An acidic protein surface is awkward to bind: its carboxylates give up water reluctantly, so a partner has to offer them charges or hydrogen bonds while fitting the nonpolar groups in between. The site on this TfoX N-terminal domain-containing protein from Rhodobacterales posed that problem to a 71-residue minibinder.

Target sequence: MATDPGFLEFAHDLFAPLGPITTKRLFGGTGLYVGDAMFAAIINDIIYMKADGALIDAYQGEGSEPFSYGSKTGTRVIPGLTSLPEAALDDPEEALTWARKSLICAEETAARKRAKAR

Starting binder: MSPREEAIRIMRELLESGEVPVRNSGFATWLALKEIARRHPELTPAQMEAIGKAAERAGRTYRADVYRRLQ

Co-folded model of the target and the binder:
């Protein structure tokens, strides 16, 4: 199991006001979904938020860093999956404000995937 | 010791022991509040909310102090 169950429960509680959250095991972590939209992922007990465009810059301005990992071919950086600011971990209302923005991005991504799969 | 002081102590011990990383002080607070609720089932939701806000403030202060010492 890659994700600590207590930390997963914490994250679920933090984001519960978004709506019904489901989880799926990912490579190296756990994805958090509302419907088919993955708005966040937990990897190594760090909460990463889905983001694109200007939202990436907004997160970066608050100290967020993109998920990265090492592979045989070098370090890979995933800009669209960026850490929840540390300040938000101590402020549930702030965390939820960020999560609503990330959910919009995730919903747009899910819609694009559905359109391509049809 | 009041439940408020107890919550803060539990949260601080989790961070000081390294069991919870300082960047995740909110998780340490959440764990402390779950333990307080278990120990003190008589507390009302309003009392728990007040305890939670106090513990959240203490956790933020502790994290800030740790970061200050690194620099």
């Amino acid at each position: 199991m890659a994700t600590d169950p207590g930390f997963l429960e914490f994250a679920h509680d933090l984001f519960a006001p978004l709506g019904p959250i489901t989880t799926k095991r990912l490579f190296g972590g756990t994805g958090l979904y509302v419907g088919d939209a993955m708005f966040a992922a937990i990897i190594n007990d760090i909460i990463y938020m889905k983001a694109d465009g200007a939202l990436i810059d907004a997160y970066q301005g608050e100290g967020s860093e993109p998920f990265s990992y090492g592979s045989k071919t070098g370090t890979r950086v995933i800009p669209g999956l960026t850490s929840l600011p540390e300040a938000a971990l101590d402020d549930p209302e702030e965390a939820l404000t960020w999560a609503r923005k990330s959910l919009i991005c995730a919903e747009e991504t899910a819609a694009r995937k559905r359109a391509k799969a049809r | 010791m009041s439940p408020r002081e107890e919550a803060i102590r539990i949260m601080r011990e989790l961070l000081e022991s390294g069991e919870v990383p300082v960047r995740n002080s909110g998780f340490a607070t959440w764990l402390a509040l779950k333990e307080i609720a278990r120990r003190h089932p008589e507390l009302t939701p309003a009392q728990m909310e007040a305890i939670g806000k106090a513990a959240e403030r203490a956790g933020r202060t502790y994290r800030a102090d740790v970061y200050r010492r690194l620099q």

All structures and binding effects described here were computed, and none was measured.

The target offered one helical stretch carrying G6, F7, E9, F10 and D13, and another carrying E86 and D90. The binder's second helix lay against the first stretch and reached the target's D90, while its third helix and the loop residue R23 met the second stretch. Each step applied mutations to the baseline, the best binder so far, and was judged against it. Target residues are identified as such, and all others belong to the binder.

## Step 1

The F27Y, R60Y variant was predicted to be far less able to bind the target. F27 had rested on the target's G6, F7 and F10, and R60 had lain against target D90, hydrogen bonding to its backbone. The variant had no reliable placement, so its new contacts were unknown. Losing a positive charge beside an aspartate may have mattered, but the two mutations could not be separated.

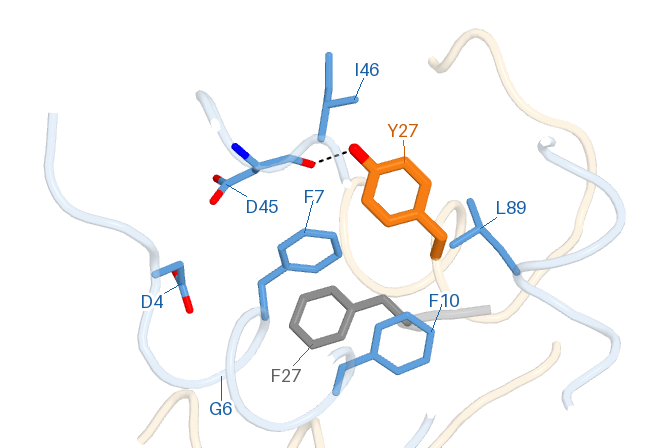
F27Y near target D4, G6, F7 and F10, with the old side chain gray, the new one orange and target residues blue. Throughout, dashed lines are the polar contacts of just the one model drawn; the discussion ignores those that don't recur across predictions.

## Step 2

F27L, R60L, R63K and Y67F together greatly weakened predicted binding, and no dependable complex emerged. R63 had formed salt bridges with target E86 and D90, and Y67 had hydrogen bonded to that same glutamate. Phenylalanine lacks the hydroxyl for this bond, and leucine offers a carboxylate nothing polar, so the acids probably lost partners just as position 27 lost its ring.

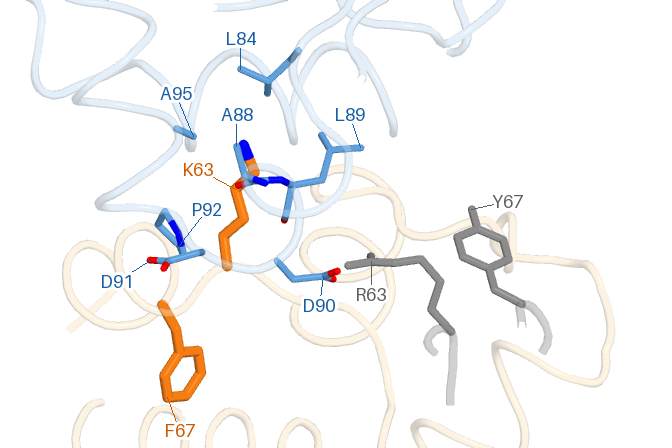
R63K and Y67F laid onto the earlier pose, near target L89, D90 and D91.

## Step 3

As for F27T, W30K, E56Y and Y67R, the binder ended up binding far worse in the prediction, with its position unresolved. W30 had covered target E9 and F10 and hydrogen bonded to target D13, whereas E56 only grazed the target. Three aromatic contact residues went at once, and the added positive charge apparently did not compensate.

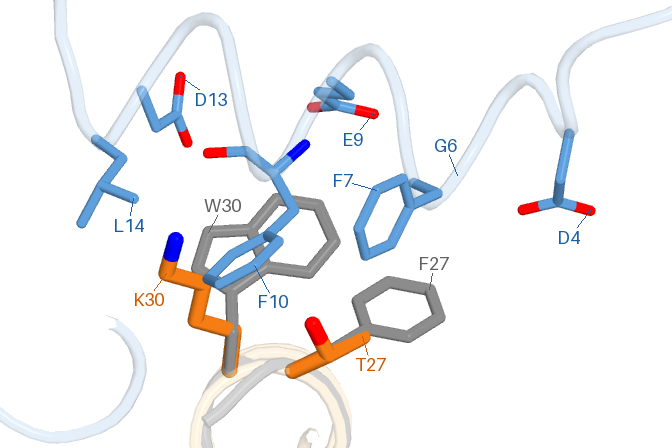
F27T and W30K laid onto the earlier pose, near target F7, E9, F10 and D13.

## Step 4

Swapping in G26N and R63Q gave what was expected to be a much weaker binder, without a trustworthy bound structure. The backbone of G26 had hydrogen bonded to target D90, a close approach that a side chain might obstruct. Glutamine at 63 could still donate hydrogen bonds but had no charge for salt bridges.

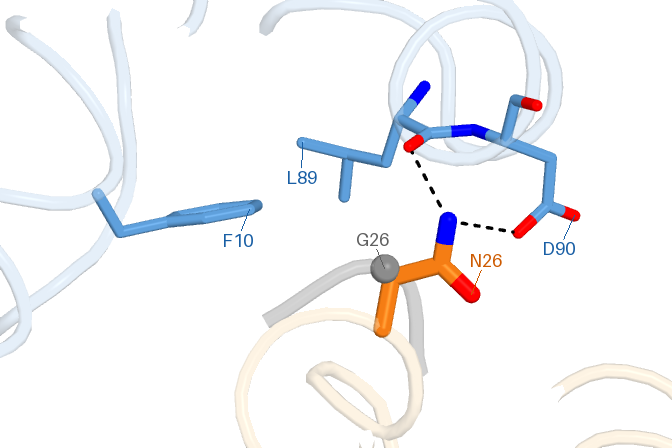
G26N beside target F10, L89 and D90.

## Step 5

For predicted binding, the combination of R23K, K34Q, E56I and R60S was strongly detrimental. R23 had leaned on target I46 and E86, forming a salt bridge with the latter, and K34 had paired with target E9. The variant could not be placed with confidence. Neutralizing both K34 and R60 plausibly reduced the attraction to this acidic face.

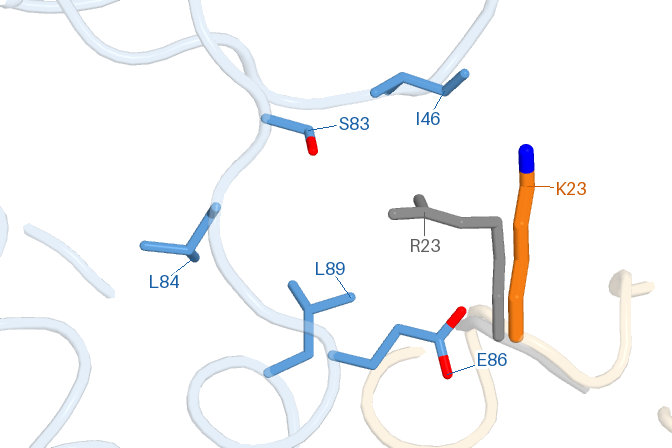
R23K near target I46, L84 and E86.

## Step 6

The R23E, R60K variant was computed to be much less able to bind, and its orientation was uncertain. Lysine preserved the charge beside target D90, but glutamate put a negative charge where R23 had paired with target E86. Repulsion there was the likelier explanation, though it was not tested alone.

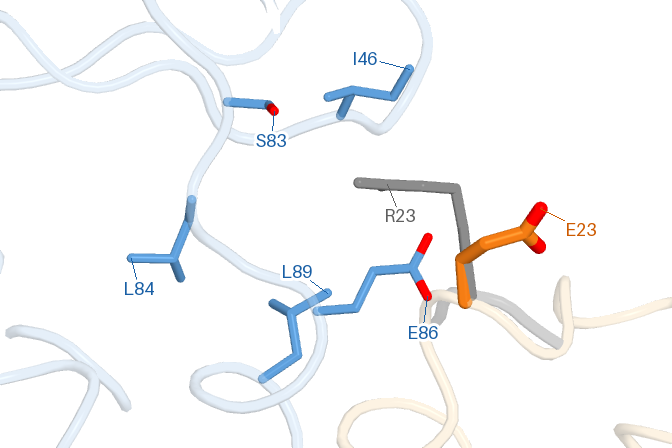
R23E laid onto the earlier pose, near target I46 and E86.

## Step 7

R60Q with R63L sharply weakened modelled binding. Both arginines had contacted target D90, and R63 had also bridged to target E86. No credible complex remained to inspect, but neutral replacements would have left these carboxylates without their countercharges from the third helix.

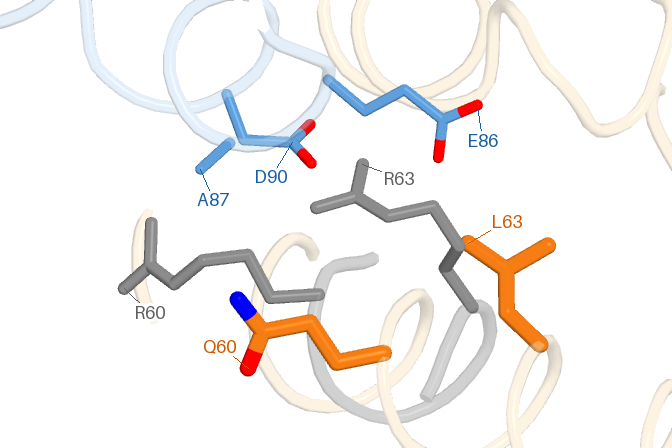
R60Q and R63L facing target E86, A87 and D90.

## Step 8

With R23F and F27I, the binder ended up binding far worse by prediction and found no well-defined position. Phenylalanine could not reproduce the salt bridge from R23 to target E86. Isoleucine, although nonpolar, is branched near the backbone and may have fitted target G6, F7 and F10 less well than a flat ring.

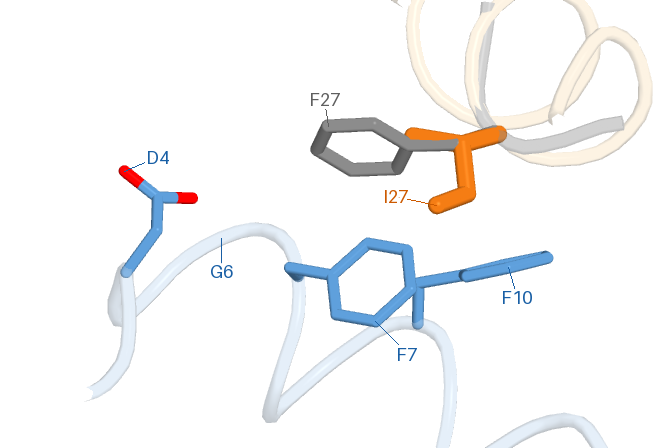
F27I laid onto the earlier pose, near target G6, F7 and F10.

## Step 9

Swapping in S25A and F27D produced a far weaker predicted binder, whose contacts could not be established. Alanine removed the hydroxyl with which S25 had hydrogen bonded to target D90. Aspartate was chemically the harsher change, presenting a charge to the target's phenylalanines with target D4 nearby.

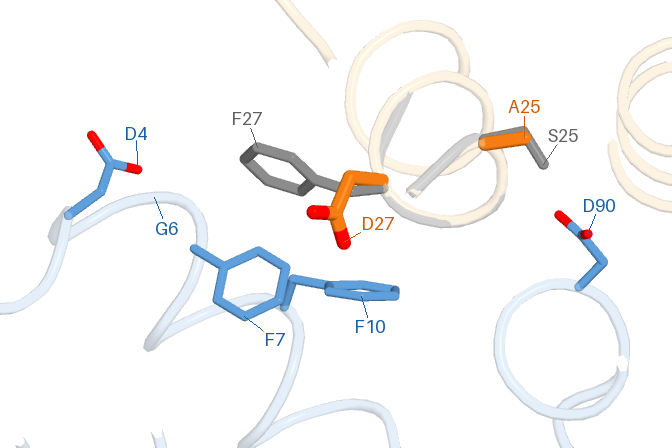
S25A and F27D laid onto the earlier pose, near target D4, F7, F10 and D90.

## Step 10

For binding to the target, S25Y with R63E was computed to be highly detrimental. Both original residues had engaged target D90, and the variant had no convincing bound arrangement. Tyrosine may have crowded the serine's position, while glutamate would have turned the attraction to target E86 and D90 into repulsion.

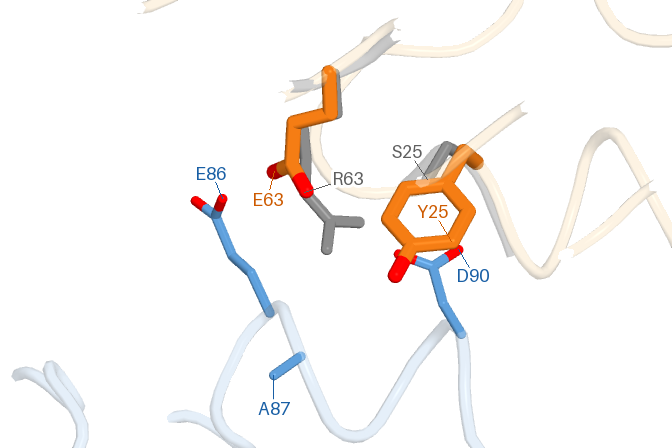
S25Y and R63E laid onto the earlier pose, near target E86 and D90.

## Step 11

The R23K, E56K, R63E, Y67M variant was expected to be far less able to bind, and it could not be reliably positioned. R23, R63 and Y67 had all met target E86. Changing them together, with one charge reversed and a hydroxyl removed, probably dismantled that group of contacts.

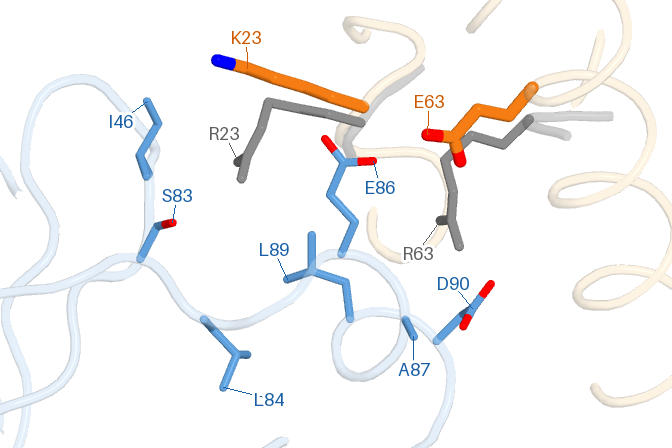
R23K and R63E near target I46, E86 and D90.

## Step 12

F27Y with E56L improved predicted binding, and this variant became the baseline. Y27 kept the ring's contacts with target G6, F7 and F10, and added hydrogen bonds to target D4 and the backbone of target F7. Where E56 had only brushed target D90 and P92, L56 settled against the aspartate, also removing a like charge from its surroundings.

Either mutation could have supplied the gain. Since Y27 was accommodated here, R60Y became the likelier cause of the loss in step 1.

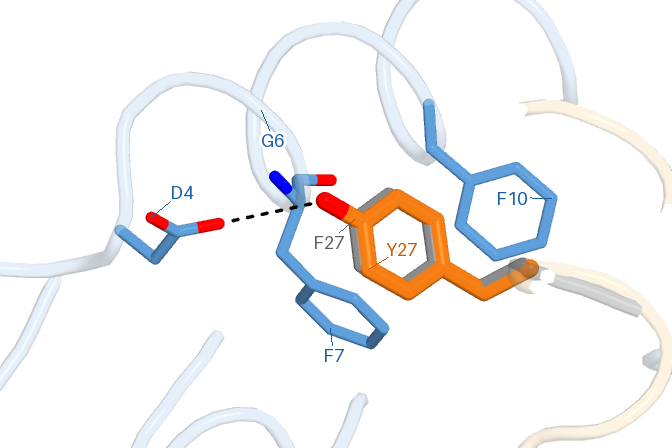
F27Y against target D4, G6, F7 and F10.

## Step 13

As for G26N with K34N, the binder ended up with much poorer predicted binding and no dependable placement. Asparagine at 34 could not maintain the salt bridge to target E9. G26N had now appeared in two large losses, consistent with crowding near target D90, although each also removed a positive charge.

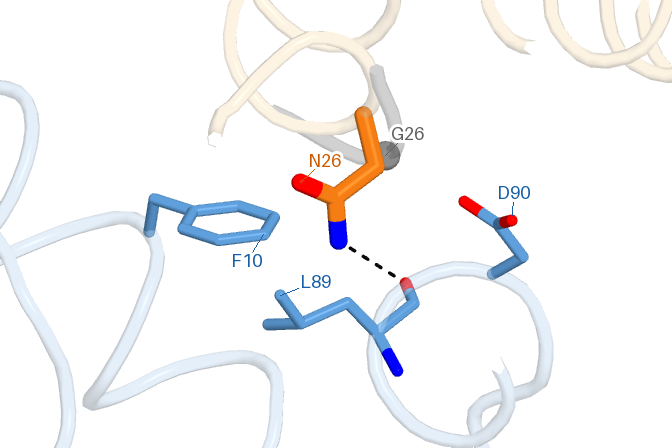
G26N near target F10, L89 and D90.

## Step 14

Swapping in G26L, W30H, K34Y and L56H left a much weaker binder in the calculation, with an undetermined interface. Leucine added bulk where the glycine backbone had met target D90, histidine offered target F10 less surface than tryptophan, and tyrosine had no charge for target E9. Any of these, or replacing L56 beside target D90, could have contributed.

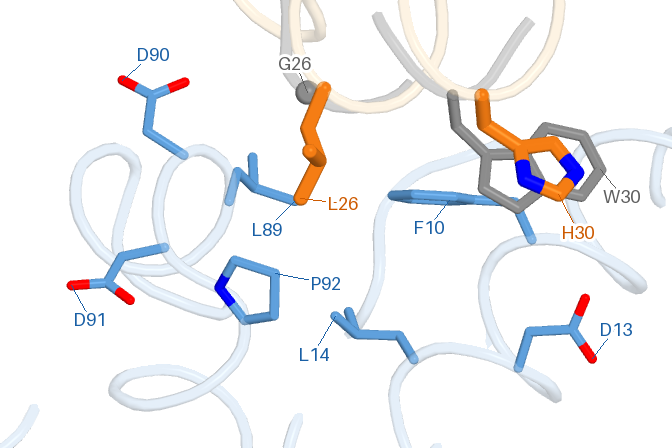
G26L and W30H near target F10, D13, L89 and D90.

## Step 15

For predicted binding, R4E with S25A was beneficial, and both mutations joined the baseline. Position 4, in the first helix, made no persistent target contact before or after. A25 lost the serine's hydrogen bond and only skimmed target D90, while R60 exchanged its bond to that residue's backbone for a salt bridge.

That rearrangement, or alanine's preference for helices, may have helped, but neither mutation was isolated. The serine hydroxyl was evidently dispensable here, which pointed toward F27D in step 9.

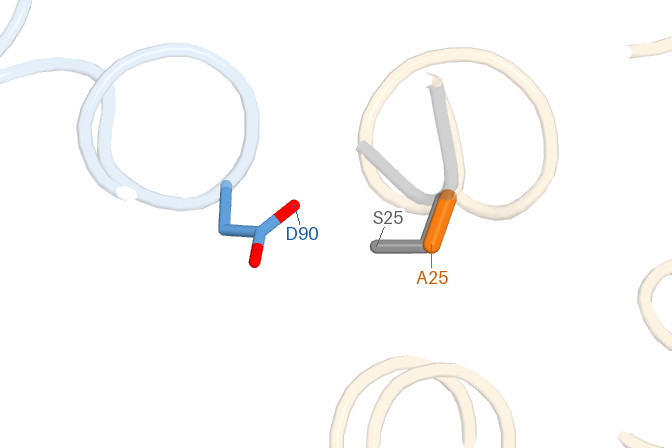
S25A beside target D90.

## Step 16

The R23K, A25F, K34E, L56M variant was modelled as far less able to bind, and no clear binding mode emerged. In the baseline, R23 lay against target I46 and E86, and both A25 and L56 were beside target D90. Phenylalanine may have been too large at 25, and E34 would have confronted its former salt-bridge partner, target E9, with a like charge.

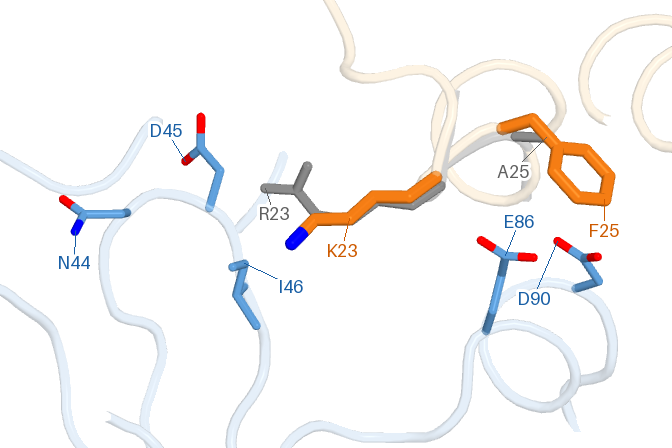
R23K and A25F laid onto the earlier pose, near target I46, E86 and D90.

## Step 17

R23I with L56D greatly weakened predicted binding. I23 still touched target E86 but no longer reached target I46. D56 lay against target D90 as leucine had, bringing two carboxylates together. R60 regained its hydrogen bond to that aspartate's backbone, but the bond from G26 disappeared. Repulsion and reduced loop contact were both reasonable explanations.

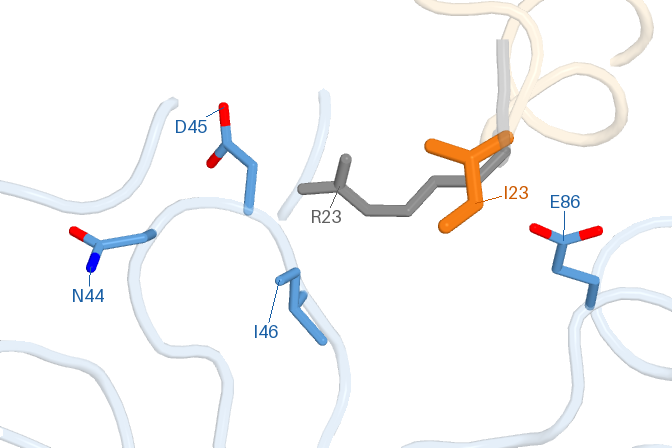
R23I near target D45, I46 and E86.

## Step 18

With R60K and Y67W, the binder ended up binding far worse in the model. K60 stayed against target D90 but lacked the arginine's salt bridge. Y67 had both rested on target E86 and hydrogen bonded to it, whereas W67 made only glancing contact. A larger ring thus did not mean more contact, though the loss could not be assigned to one mutation.

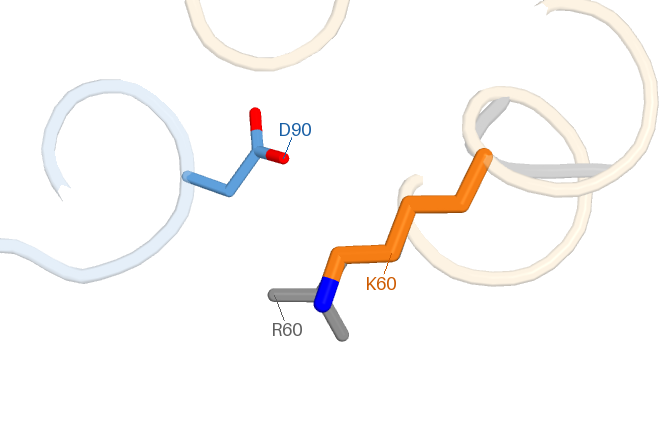
R60K beside target D90.

## Step 19

Swapping in I8L, E19R, M48I and R60K gave a stronger predicted binder, which became the baseline. Positions 8, 19 and 48 had no sustained target contact before or after, and K60 again lay on target D90 without a salt bridge. The contacts did not explain the gain, although E19R made the binder more positive, which might suit an acidic site.

Because R60K was tolerated here, Y67W and R23E became the stronger suspects in steps 18 and 6.

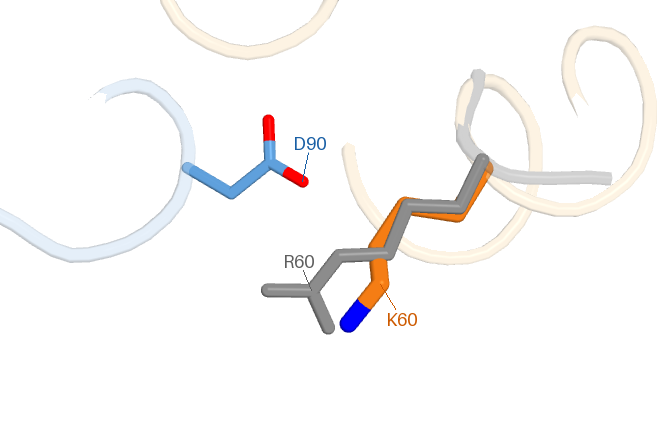
R60K against target D90.

## The resulting binder

The step 19 variant was the best overall, with a confidently modelled interface and far better predicted binding than the start. It carried R4E, I8L, E19R, S25A, F27Y, M48I, E56L and R60K.

Final binder: MSPEEEALRIMRELLESGRVPVRNAGYATWLALKEIARRHPELTPAQIEAIGKAALRAGKTYRADVYRRLQ

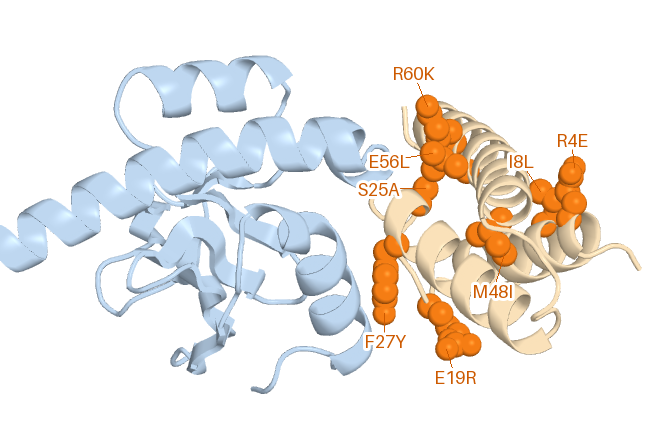
The whole final complex, with the target pale blue, the binder pale orange and side chains that differ from the start as orange spheres.

## What the target wants

The predictions favored aromatic side chains that combine a broad surface with a hydrogen-bond donor. Y27 covered target G6, F7 and F10 while bonding to target D4, W30 covered target E9 and F10 while bonding to target D13, and Y67 engaged target E86. They also favored positive charge at K34, opposite target E9, and at R63, which bridged target E86 and D90.

Around target D90, the preferred arrangement was glycine at 26 for its backbone hydrogen bond, a small residue at 25, leucine at 56, and lysine or arginine at 60. R23 was worth retaining, since every variant replacing it fared worse, although it was not among the final design's main contacts.

The predictions argued against acids facing the target's carboxylates, bulk at 25 or 26, nonaromatic residues at 27, and replacing W30 or Y67. Every step combined mutations, so these preferences were inferred from patterns across variants and were not established for any single position.